Interviewer: The target is a pyridoxamine 5'-phosphate oxidase family protein from Haloferacales: MTFELSDFPYTYTIGMTDRERDEKLSAESVGVLGLAAENTAYCVPVGYHYGDDRLIIRLLFGPQSKKRGYLDKTETAMFVVYGHEGPRDSWSIIVRGSLTRIPDSTFSIAECRSMFGPVRLFGENVDEATVELYELQPTSIVGRRT

The starting antibody Fv, numbered sequentially along each chain, is: VH: EVQLVQSGAEVKKPGASVKVSCKASGYTITNYSIYWVRQAPGQGLEWIGEINPASGNTNFNEKFKSRATLTVDTSTSTAYLELSSLRSEDTAVYYCARGLLLRYWGQGTLVTVSS VL: DIQMTQSPSSLSASVGDRVTITCKASQNIKNKLAWFQQKPGKAPKGLIYSANKLRSGVPSRFSGSGSGTDFTLTISSLQPEDFATYYCQQYYDDTITFGQGTKVEIK

Here is the predicted structure of the unmutated complex.
């Protein structure tokens, strides 16, 4: 059996304006960070903050985090934020770029609390986990919507 | 890193046209719209228009729509503003800027229109 | 068509003074307002975005407030390097509109 595109319902997307992209990035708080090492992908949902044309990602590291190994080897990361409210109400923003660690003293605890939602734990021991902030500096940013 | 470098100053007569270039470096030009803003001597900032380099779509301040043309050459990473039918009140510094929040600005191009 | 009315057009103040500049939009623009500083012979520099959020590298003596139609830029303790012209800018709709500017002179 060979599928034809016309066998499926479809809709077209259009490119986002700068304003639409700013609105979506600013309104959301979670995206998927893609890292890569030796032809192997690693993807993880992460909390982020978007402001002042800067994309700041909060990363959680456990004692033997695989995430750190991928982070250290990744030259170009990908970051995806998307929404799907219905079949004709969807959008995505895909960012490619490099990650640079933000020094721990850059933001106060109060600033960090206003920038991010709750930390999402996947079984980590709170006392053994560390949090680091990274800026994703885009080499590519593409937004599309219905 | 991100830089917007504009063409040099121009002196024009009324009725002529001017074309100002804005060469982008440090990023891929199709990722952000380029905004054009001018400032007459001793006056405030005035938005002329913007271009989305990926689509070629433009958006203009109605004041300039009939006389302004915005283009991008992606192969040279250069945006252009062309303003036709120049008048003395078009004497201004013309800036390009990148992105909705106008974070990066060119150095400005002085265009003088005099008889 | 969104008009931005800025006041005052100019002011003189001493080092250490608290300076307040207002900007009024002709319609509700939510928080889509930025503030810029421009020194003579230079391109504008962004200070505030989203009405009240400080841009990276901007001194904390600058703050913004307001939403909807009425917005304020405050300099809590004026410094000599704050001599400049300040502009508000809306980015709510598909246009960009600047206020007329406020020249701050230190004497």
């Amino acid at each position: 059996m060979t599928f034809e595109l016309s066998d499926f319902p479809y809709t077209y997307t259009i490119g986002m304006t700068d304003r639409e992209r700013d609105e979506k990035l600013s309104a959301e708080s979670v995206g998927v960070l893609g890292l890569a090492a030796e032809n192997t992908a690693y993807c993880v949902p992460v909390g982020y903050h978007y402001g002042d044309d800067r994309l700041i990602i909060r990363l959680l590291f456990g004692p033997q985090s695989k995430k750190r190994g991928y982070l250290d080897k990744t030259e170009t990361a990908m970051f995806v934020v998307y929404g799907h409210e219905g079949p004709r109400d969807s959008w995505s923003i895909i960012v490619r770029g490099s990650l640079t660690r933000i020094p721990d003293s850059t933001f106060s605890i109060a600033e960090c609390r206003s920038m991010f939602g709750p930390v999402r734990l996947f079984g980590e021991n709170v006392d053994e986990a560390t949090v680091e902030l990274y800026e994703l500096q885009p080499t590519s940013i593409v937004g599309r919507r219905t | 890193e991100v830089q917007l470098v504009q063409s040099g100053a121009e002196v024009k007569k009324p009725g002529a046209s001017v074309k100002v270039s804005c060469k982008a470096s440090g990023y891929t030009i199709t990722n952000y719209s380029i905004y054009w803003v001018r400032q007459a001597p001793g006056q405030g900032l005035e938005w002329i228009g913007e271009i989305n380099p990926a689509s070629g779509n433009t958006n203009f301040n109605e004041k300039f729509k009939s006389r302004a043309t915005l283009t991008v050459d992606t192969s040279t990473s250069t945006a252009y503003l062309e303003l036709s039918s120049l008048r003395s009140e078009d004497t201004a510094v013309y800036y390009c800027a990148r992105g909705l929040l106008l974070r990066y600005w060119g150095q400005g191009t002085l265009v003088t229109v005099s008889s | 068509d969104i008009q931005m009315t800025q006041s005052p057009s100019s002011l003189s103040a001493s080092v250490g003074d608290r300076v307040t500049i207002t900007c009024k939009a002709s319609q509700n623009i939510k928080n889509k307002l930025a503030w810029f500083q421009q020194k003579p012979g230079k391109a504008p520099k962004g200070l505030i975005y989203s009405a009240n959020k400080l841009r990276s590298g901007v001194p904390s003596r600058f703050s913004g407030s307001g939403s909807g139609t009425d917005f304020t830029l405050t300099i809590s303790s004026l410094q000599p390097e704050d001599f400049a012209t300040y502009y508000c800018q809306q980015y709510y709709d598909d246009t960009i509109t600047f206020g007329q500017g406020t020249k701050v002179e230190i004497k």

Designer: The structures are modelled, so every effect on binding is a prediction, not a measurement.

Interviewer: How does VH Leu100→Phe with VL Arg55→Ser look for binding?

Designer: Poor; predicted binding deteriorates sharply against the starting design, our reference. VH Leu100, in CDR-H3, rests against target Asp18, Arg19 and Asp22 on a helix, while VL Arg55, in CDR-L2, forms a salt bridge with target Asp52. Serine cannot supply that charge and phenylalanine may fit badly, but the candidate has no reliable pose to confirm either idea.

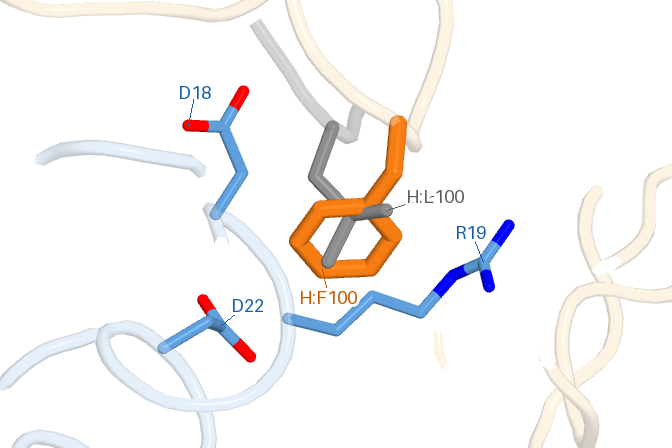
VH Leu100→Phe, with the old side chain gray, the new one orange, and target Asp18, Arg19 and Asp22 blue. In every panel, a dashed line is a polar contact in that particular model; the text counts only contacts that most of the models share.

Interviewer: Does VH Ser33→Ala with VH Leu100→Pro favour binding or disfavour it?

Designer: It strongly disfavours it in the prediction. VH Ser33, in CDR-H1, hydrogen-bonds to target Asp18 through its backbone, which alanine could also do. Proline might distort CDR-H3, but the antibody's placement is too uncertain to separate the effects.

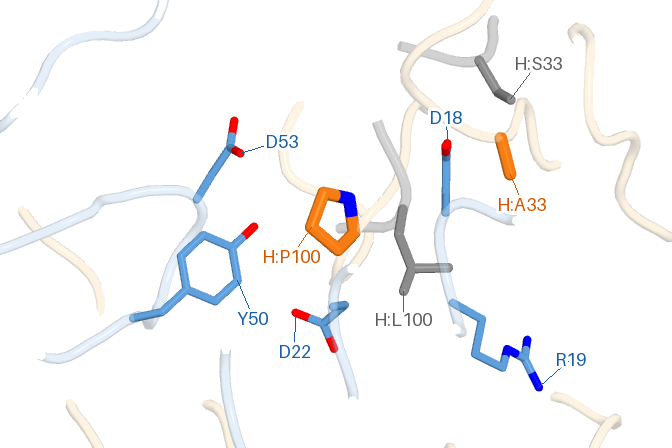
VH Leu100→Pro and VH Ser33→Ala, with target Asp18, Arg19 and Asp22.

Interviewer: After VH Leu100→Thr, VL Tyr49→Val and VL Arg55→Glu, does binding go down, go up or stay level?

Designer: Predicted binding goes far down, and no dependable pose emerges. In the reference, framework residue VL Tyr49 lies against target Gly51 and Asp52 and hydrogen-bonds to the latter's backbone. Valine lacks its ring and hydroxyl, and glutamate at VL 55 would probably repel that same aspartate.

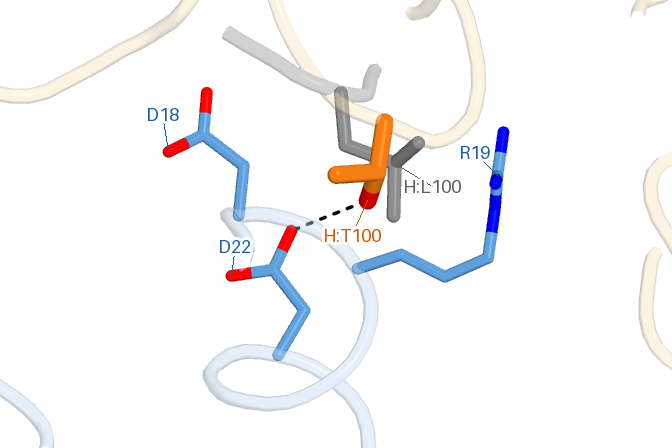
VH Leu100→Thr, with target Asp18, Arg19 and Asp22.

Interviewer: Do VH Tyr32→Ser, VH Asn52→Thr and VL Asp94→Ala do anything to binding?

Designer: Yes, they are predicted to weaken it. VH Tyr32 leans on target Ile141, while VH Asn52 and VL Asp94 only graze target Met16 and Arg19, respectively. Losing the aromatic ring may matter, though the new contacts cannot be modelled with confidence.

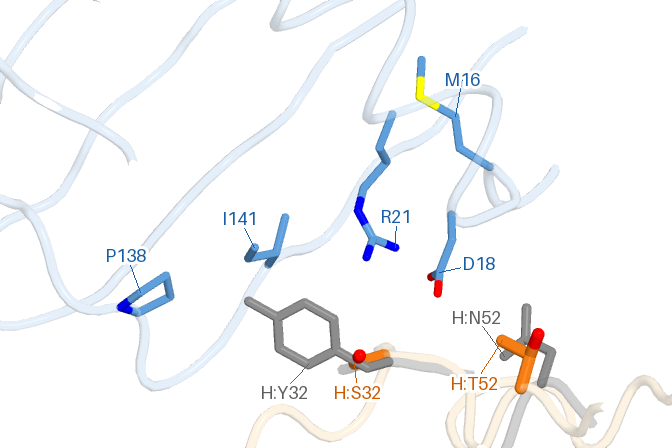
VH Tyr32→Ser and VH Asn52→Thr, with target Met16, Asp18, Arg21 and Ile141.

Interviewer: What verdict would you give VH Thr28→Asn with VH Leu101→Lys?

Designer: Favourable; computed binding goes up, and this candidate becomes the reference. VH Asn28 keeps threonine's hydrogen bond to the backbone of target Thr139. In CDR-H3, VH 101 trades leucine's contact with target Asp52 for a salt bridge to target Asp22, and VH Arg98 gains one to target Asp53. Positive charge plausibly suits this acidic patch, outweighing hydrogen bonds lost from VH Asn31 and VH Tyr35, though neither replacement is seen alone.

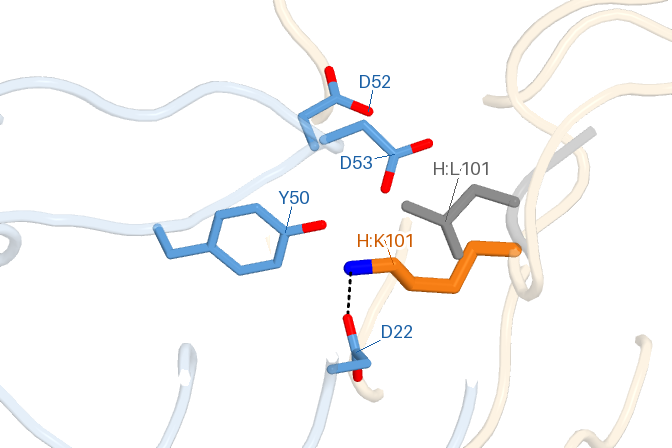
VH Leu101→Lys, with target Asp22, Asp52 and Asp53.

Interviewer: How do VH Asn52→Glu, VH Ala54→Gln and VH Leu100→Ile look for binding?

Designer: Promising: predicted binding improves, and all three enter the reference. In CDR-H2, VH Glu52 pairs with target Arg21 and hydrogen-bonds to the backbone of target Asp18. VH Gln54 reaches the backbone of target Ile141, where alanine has no lasting contact. VH Ile100 still sits against target Arg19 and Asp22 and adds a backbone bond to target Asp18, although VH Ser33 loses its bonds there. Any of the three could contribute.

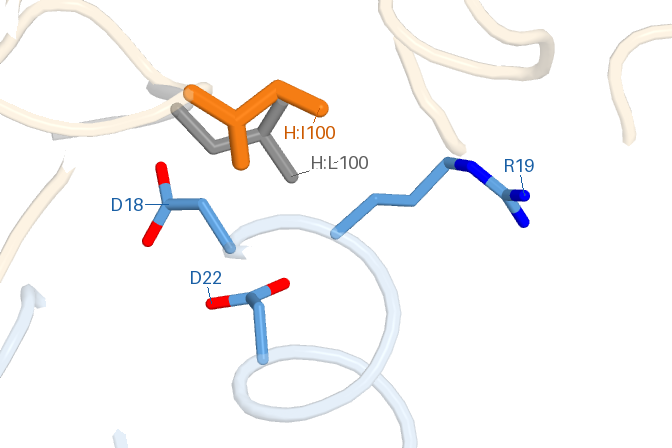
VH Leu100→Ile, with target Asp18, Arg19 and Asp22.

Interviewer: Does VH Lys101→Leu with VL Tyr92→Asp favour binding or disfavour it?

Designer: It heavily disfavours it, as modelled. In this reference VH Lys101 bridges both target Asp22 and Asp53, whereas leucine merely touches target Asp52. VL 92, in CDR-L3, loses only a faint contact with target Arg19. The missing salt bridges seem the likelier cause, but adding an acid near this acidic site could also hurt.

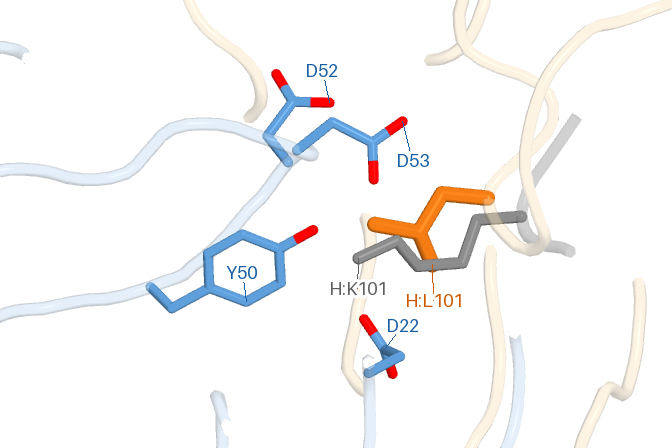
VH Lys101→Leu, with target Asp22, Asp52 and Asp53.

Interviewer: After VH Gln54→Gly, VH Lys101→Leu and VL Tyr92→Asp together, which way does binding go?

Designer: Far down, in the prediction. The lysine's salt bridges vanish again, and glycine cannot reach target Ile141. New contacts elsewhere, including a salt bridge from VH Glu50 to target Arg19, apparently fail to compensate.

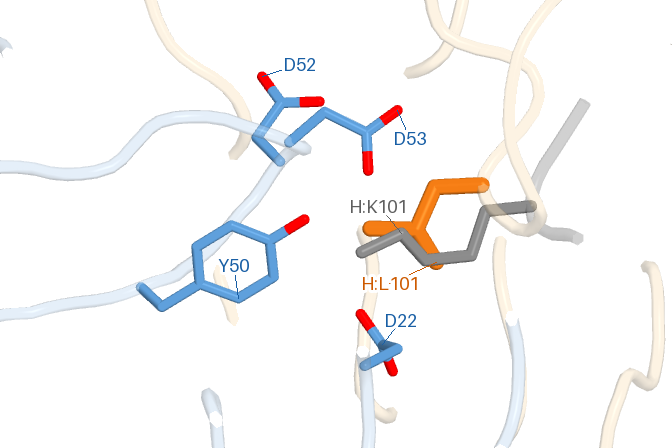
VH Lys101→Leu, with target Asp22, Tyr50, Asp52 and Asp53.

Interviewer: Does VH Asn31→Tyr with VH Arg98→Asn do anything to binding?

Designer: Yes, it greatly weakens predicted binding. VH Asn31 nestles against target Ser140 and Ile141, hydrogen-bonding to that strand's backbone, and VH Arg98 pairs with target Asp53. Tyrosine may crowd the strand, and asparagine removes a charge, but without a trustworthy pose the cause stays open.

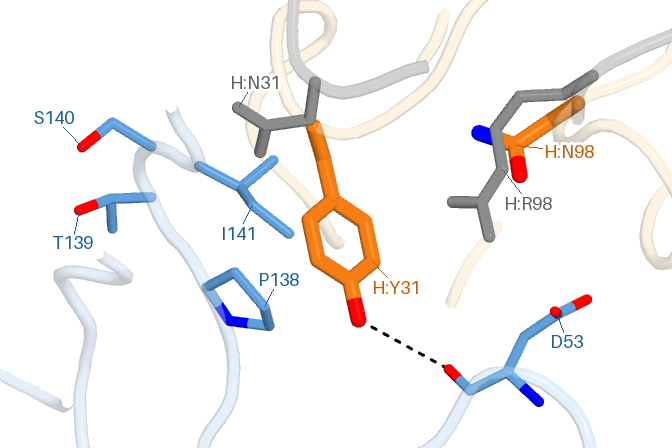
VH Asn31→Tyr and VH Arg98→Asn, with target Asp53, Ser140 and Ile141.

Interviewer: What verdict would you give VH Arg103→Leu with VL Tyr91→Arg?

Designer: Neutral; computed binding is about flat, so the reference stays. VH Leu103 still lies against target Asp52 and Asp53, but both it and VL Arg55 now lack a salt bridge to target Asp52. VL Arg91 turns tyrosine's glancing contacts into a salt bridge with target Asp22 and a backbone bond to target Arg19. Gains and losses may cancel.

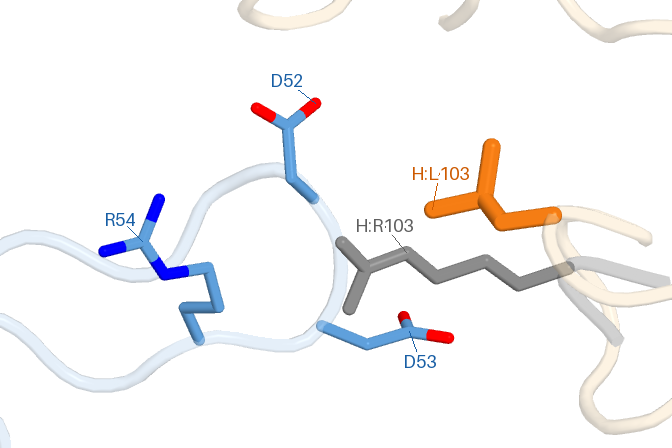
VH Arg103→Leu, with target Asp52, Asp53 and Arg54.

Interviewer: How does VH Gly99→Lys with VL Arg55→His look for binding?

Designer: Poor; modelled binding deteriorates severely. VH Gly99 hardly meets target Asp18, while lysine hydrogen-bonds to target Tyr50 and bridges to target Asp53. However, VH Arg98 loses its bridge to that aspartate and VH Tyr32 its packing there, so the lysine may simply displace existing partners. VL His55 keeps contact with target Asp52, with a hydrogen bond in place of the salt bridge.

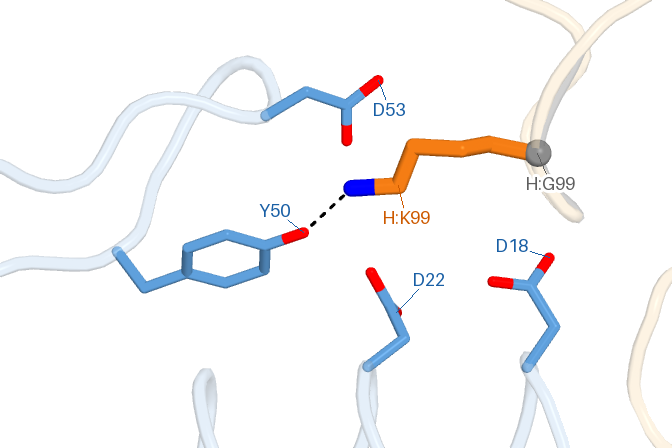
VH Gly99→Lys, with target Asp18, Tyr50 and Asp53.

Interviewer: Does VH Glu52→Tyr with VH Lys101→Arg favour binding or disfavour it?

Designer: Neither, the prediction suggests, and the reference stands. VH Arg101 preserves the bridges to target Asp22 and Asp53, consistent with charge being what matters there. VH Tyr52 exchanges the salt bridge to target Arg21 for a hydrogen bond and settles against target Thr17 and Asp18, perhaps an even trade.

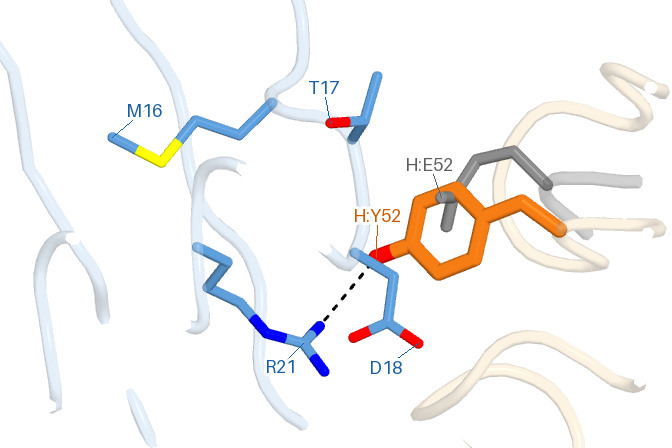
VH Glu52→Tyr, with target Thr17, Asp18 and Arg21.

Interviewer: After VH Asn28→Thr and VH Ile100→Pro, does binding fall, rise or stay level?

Designer: It is predicted to fall. VH Thr28 now only brushes target Pro138 and Thr139, without the hydrogen bond it makes in the starting design. VH Pro100 still covers the target helix but has no backbone NH to donate to target Asp18. Either loss could matter.

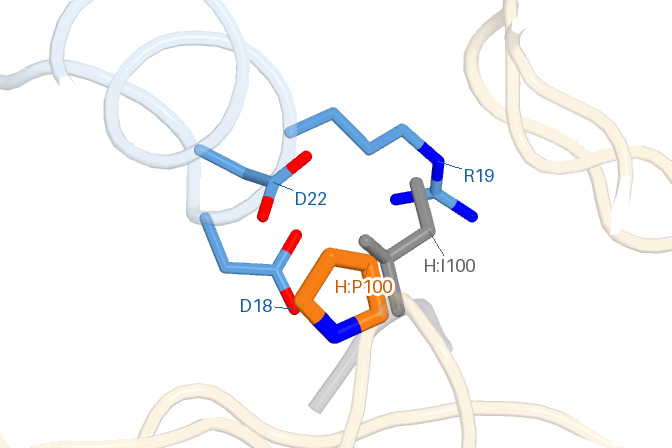
VH Ile100→Pro, with target Asp18, Arg19 and Asp22.

Interviewer: Does VH Ile100→Trp with VL Tyr91→Glu do anything to binding?

Designer: Yes, it weakens it in the model. VH Trp100 retains the helix contacts and backbone bond, but VL Glu91 loses tyrosine's light touch on target Arg19 and Asp22. VH Lys101 also loses its bridge to target Asp53, and VL Tyr49 its bond to target Asp52. Extra bulk or negative charge may unsettle these contacts.

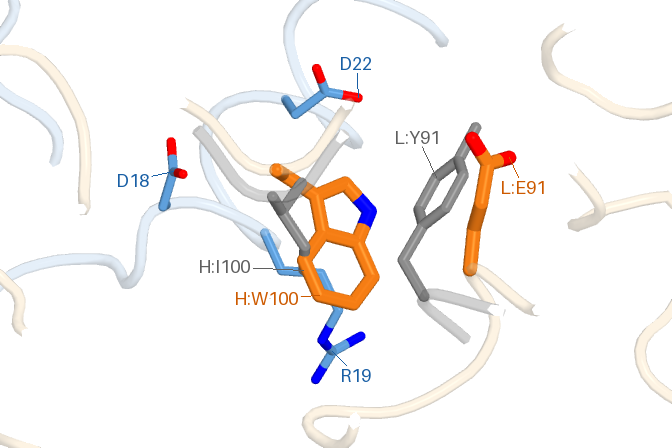
VH Ile100→Trp and VL Tyr91→Glu, with target Asp18, Arg19 and Asp22.

Interviewer: What verdict would you give VH Glu50→Phe with VL Ser56→Trp?

Designer: Favourable; predicted binding goes up, and both join the reference. VL Trp56, in CDR-L2, keeps serine's backbone bond to target Asp52 and spreads over target Asp52, Arg54, Ile56 and Phe107. Covering that partly hydrophobic surface is a plausible gain. VH Phe50 makes no stable contact, yet removing a glutamate near target Asp18 may help too. Nearby, VH Ser33 regains its bonds to that aspartate, while VH Tyr35 and VH Ile100 lose theirs and VH Glu52 loses its salt bridge.

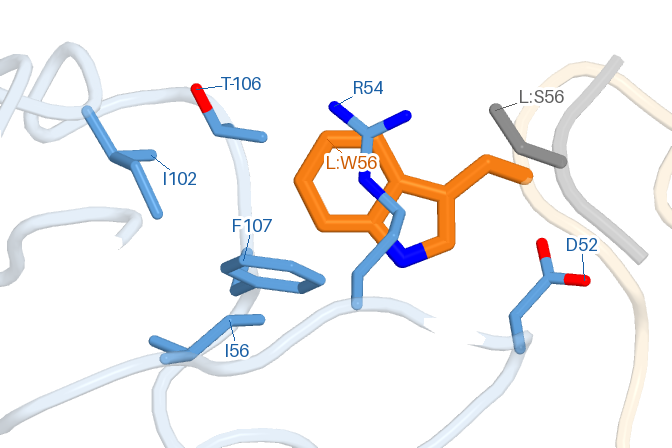
VL Ser56→Trp, with target Asp52, Arg54, Ile56 and Phe107.

Interviewer: Which design is best overall?

Designer: The one carrying VH Thr28→Asn, Glu50→Phe, Asn52→Glu, Ala54→Gln, Leu100→Ile and Leu101→Lys, plus VL Ser56→Trp. It is predicted to bind far better than the start, with a confidently modelled interface: VH: EVQLVQSGAEVKKPGASVKVSCKASGYNITNYSIYWVRQAPGQGLEWIGFIEPQSGNTNFNEKFKSRATLTVDTSTSTAYLELSSLRSEDTAVYYCARGIKLRYWGQGTLVTVSS VL: DIQMTQSPSSLSASVGDRVTITCKASQNIKNKLAWFQQKPGKAPKGLIYSANKLRWGVPSRFSGSGSGTDFTLTISSLQPEDFATYYCQQYYDDTITFGQGTKVEIK

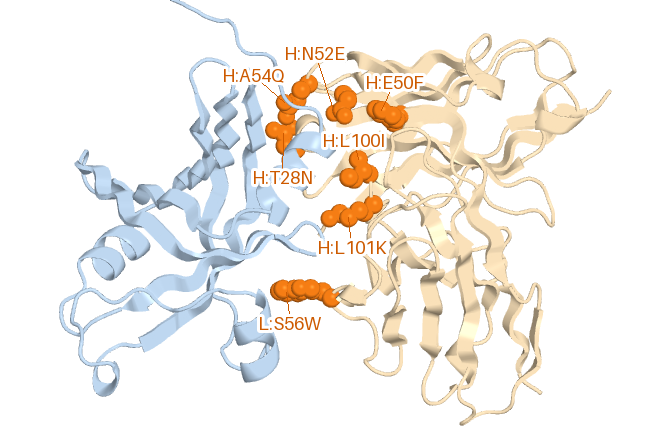
The whole final complex, with the target pale blue, the binder pale orange and side chains that differ from the start as orange spheres.

Interviewer: What does this target want from a binder?

Designer: The predictions favour positive side chains facing its acids: lysine or arginine at VH 101 for target Asp22 and Asp53, VH Arg98 for target Asp53, and VH Arg103 and VL Arg55 for target Asp52. They favour a medium aliphatic residue at VH 100 against the helix, with the aromatic VL Tyr49 and VL Trp56 around target Asp52. Polar VH Asn28, Asn31 and Gln54 hold the backbone of the target strand from Thr139 to Ile141, while VH Ser33 and Glu52 engage target Asp18.

They argue against removing the charge at VH 98, VH 101 or VL 55, putting proline, threonine or a large ring at VH 100, and adding a lysine at VH 99 that competes for an acid already paired. Because the replacements all come in groups, each preference remains an inference.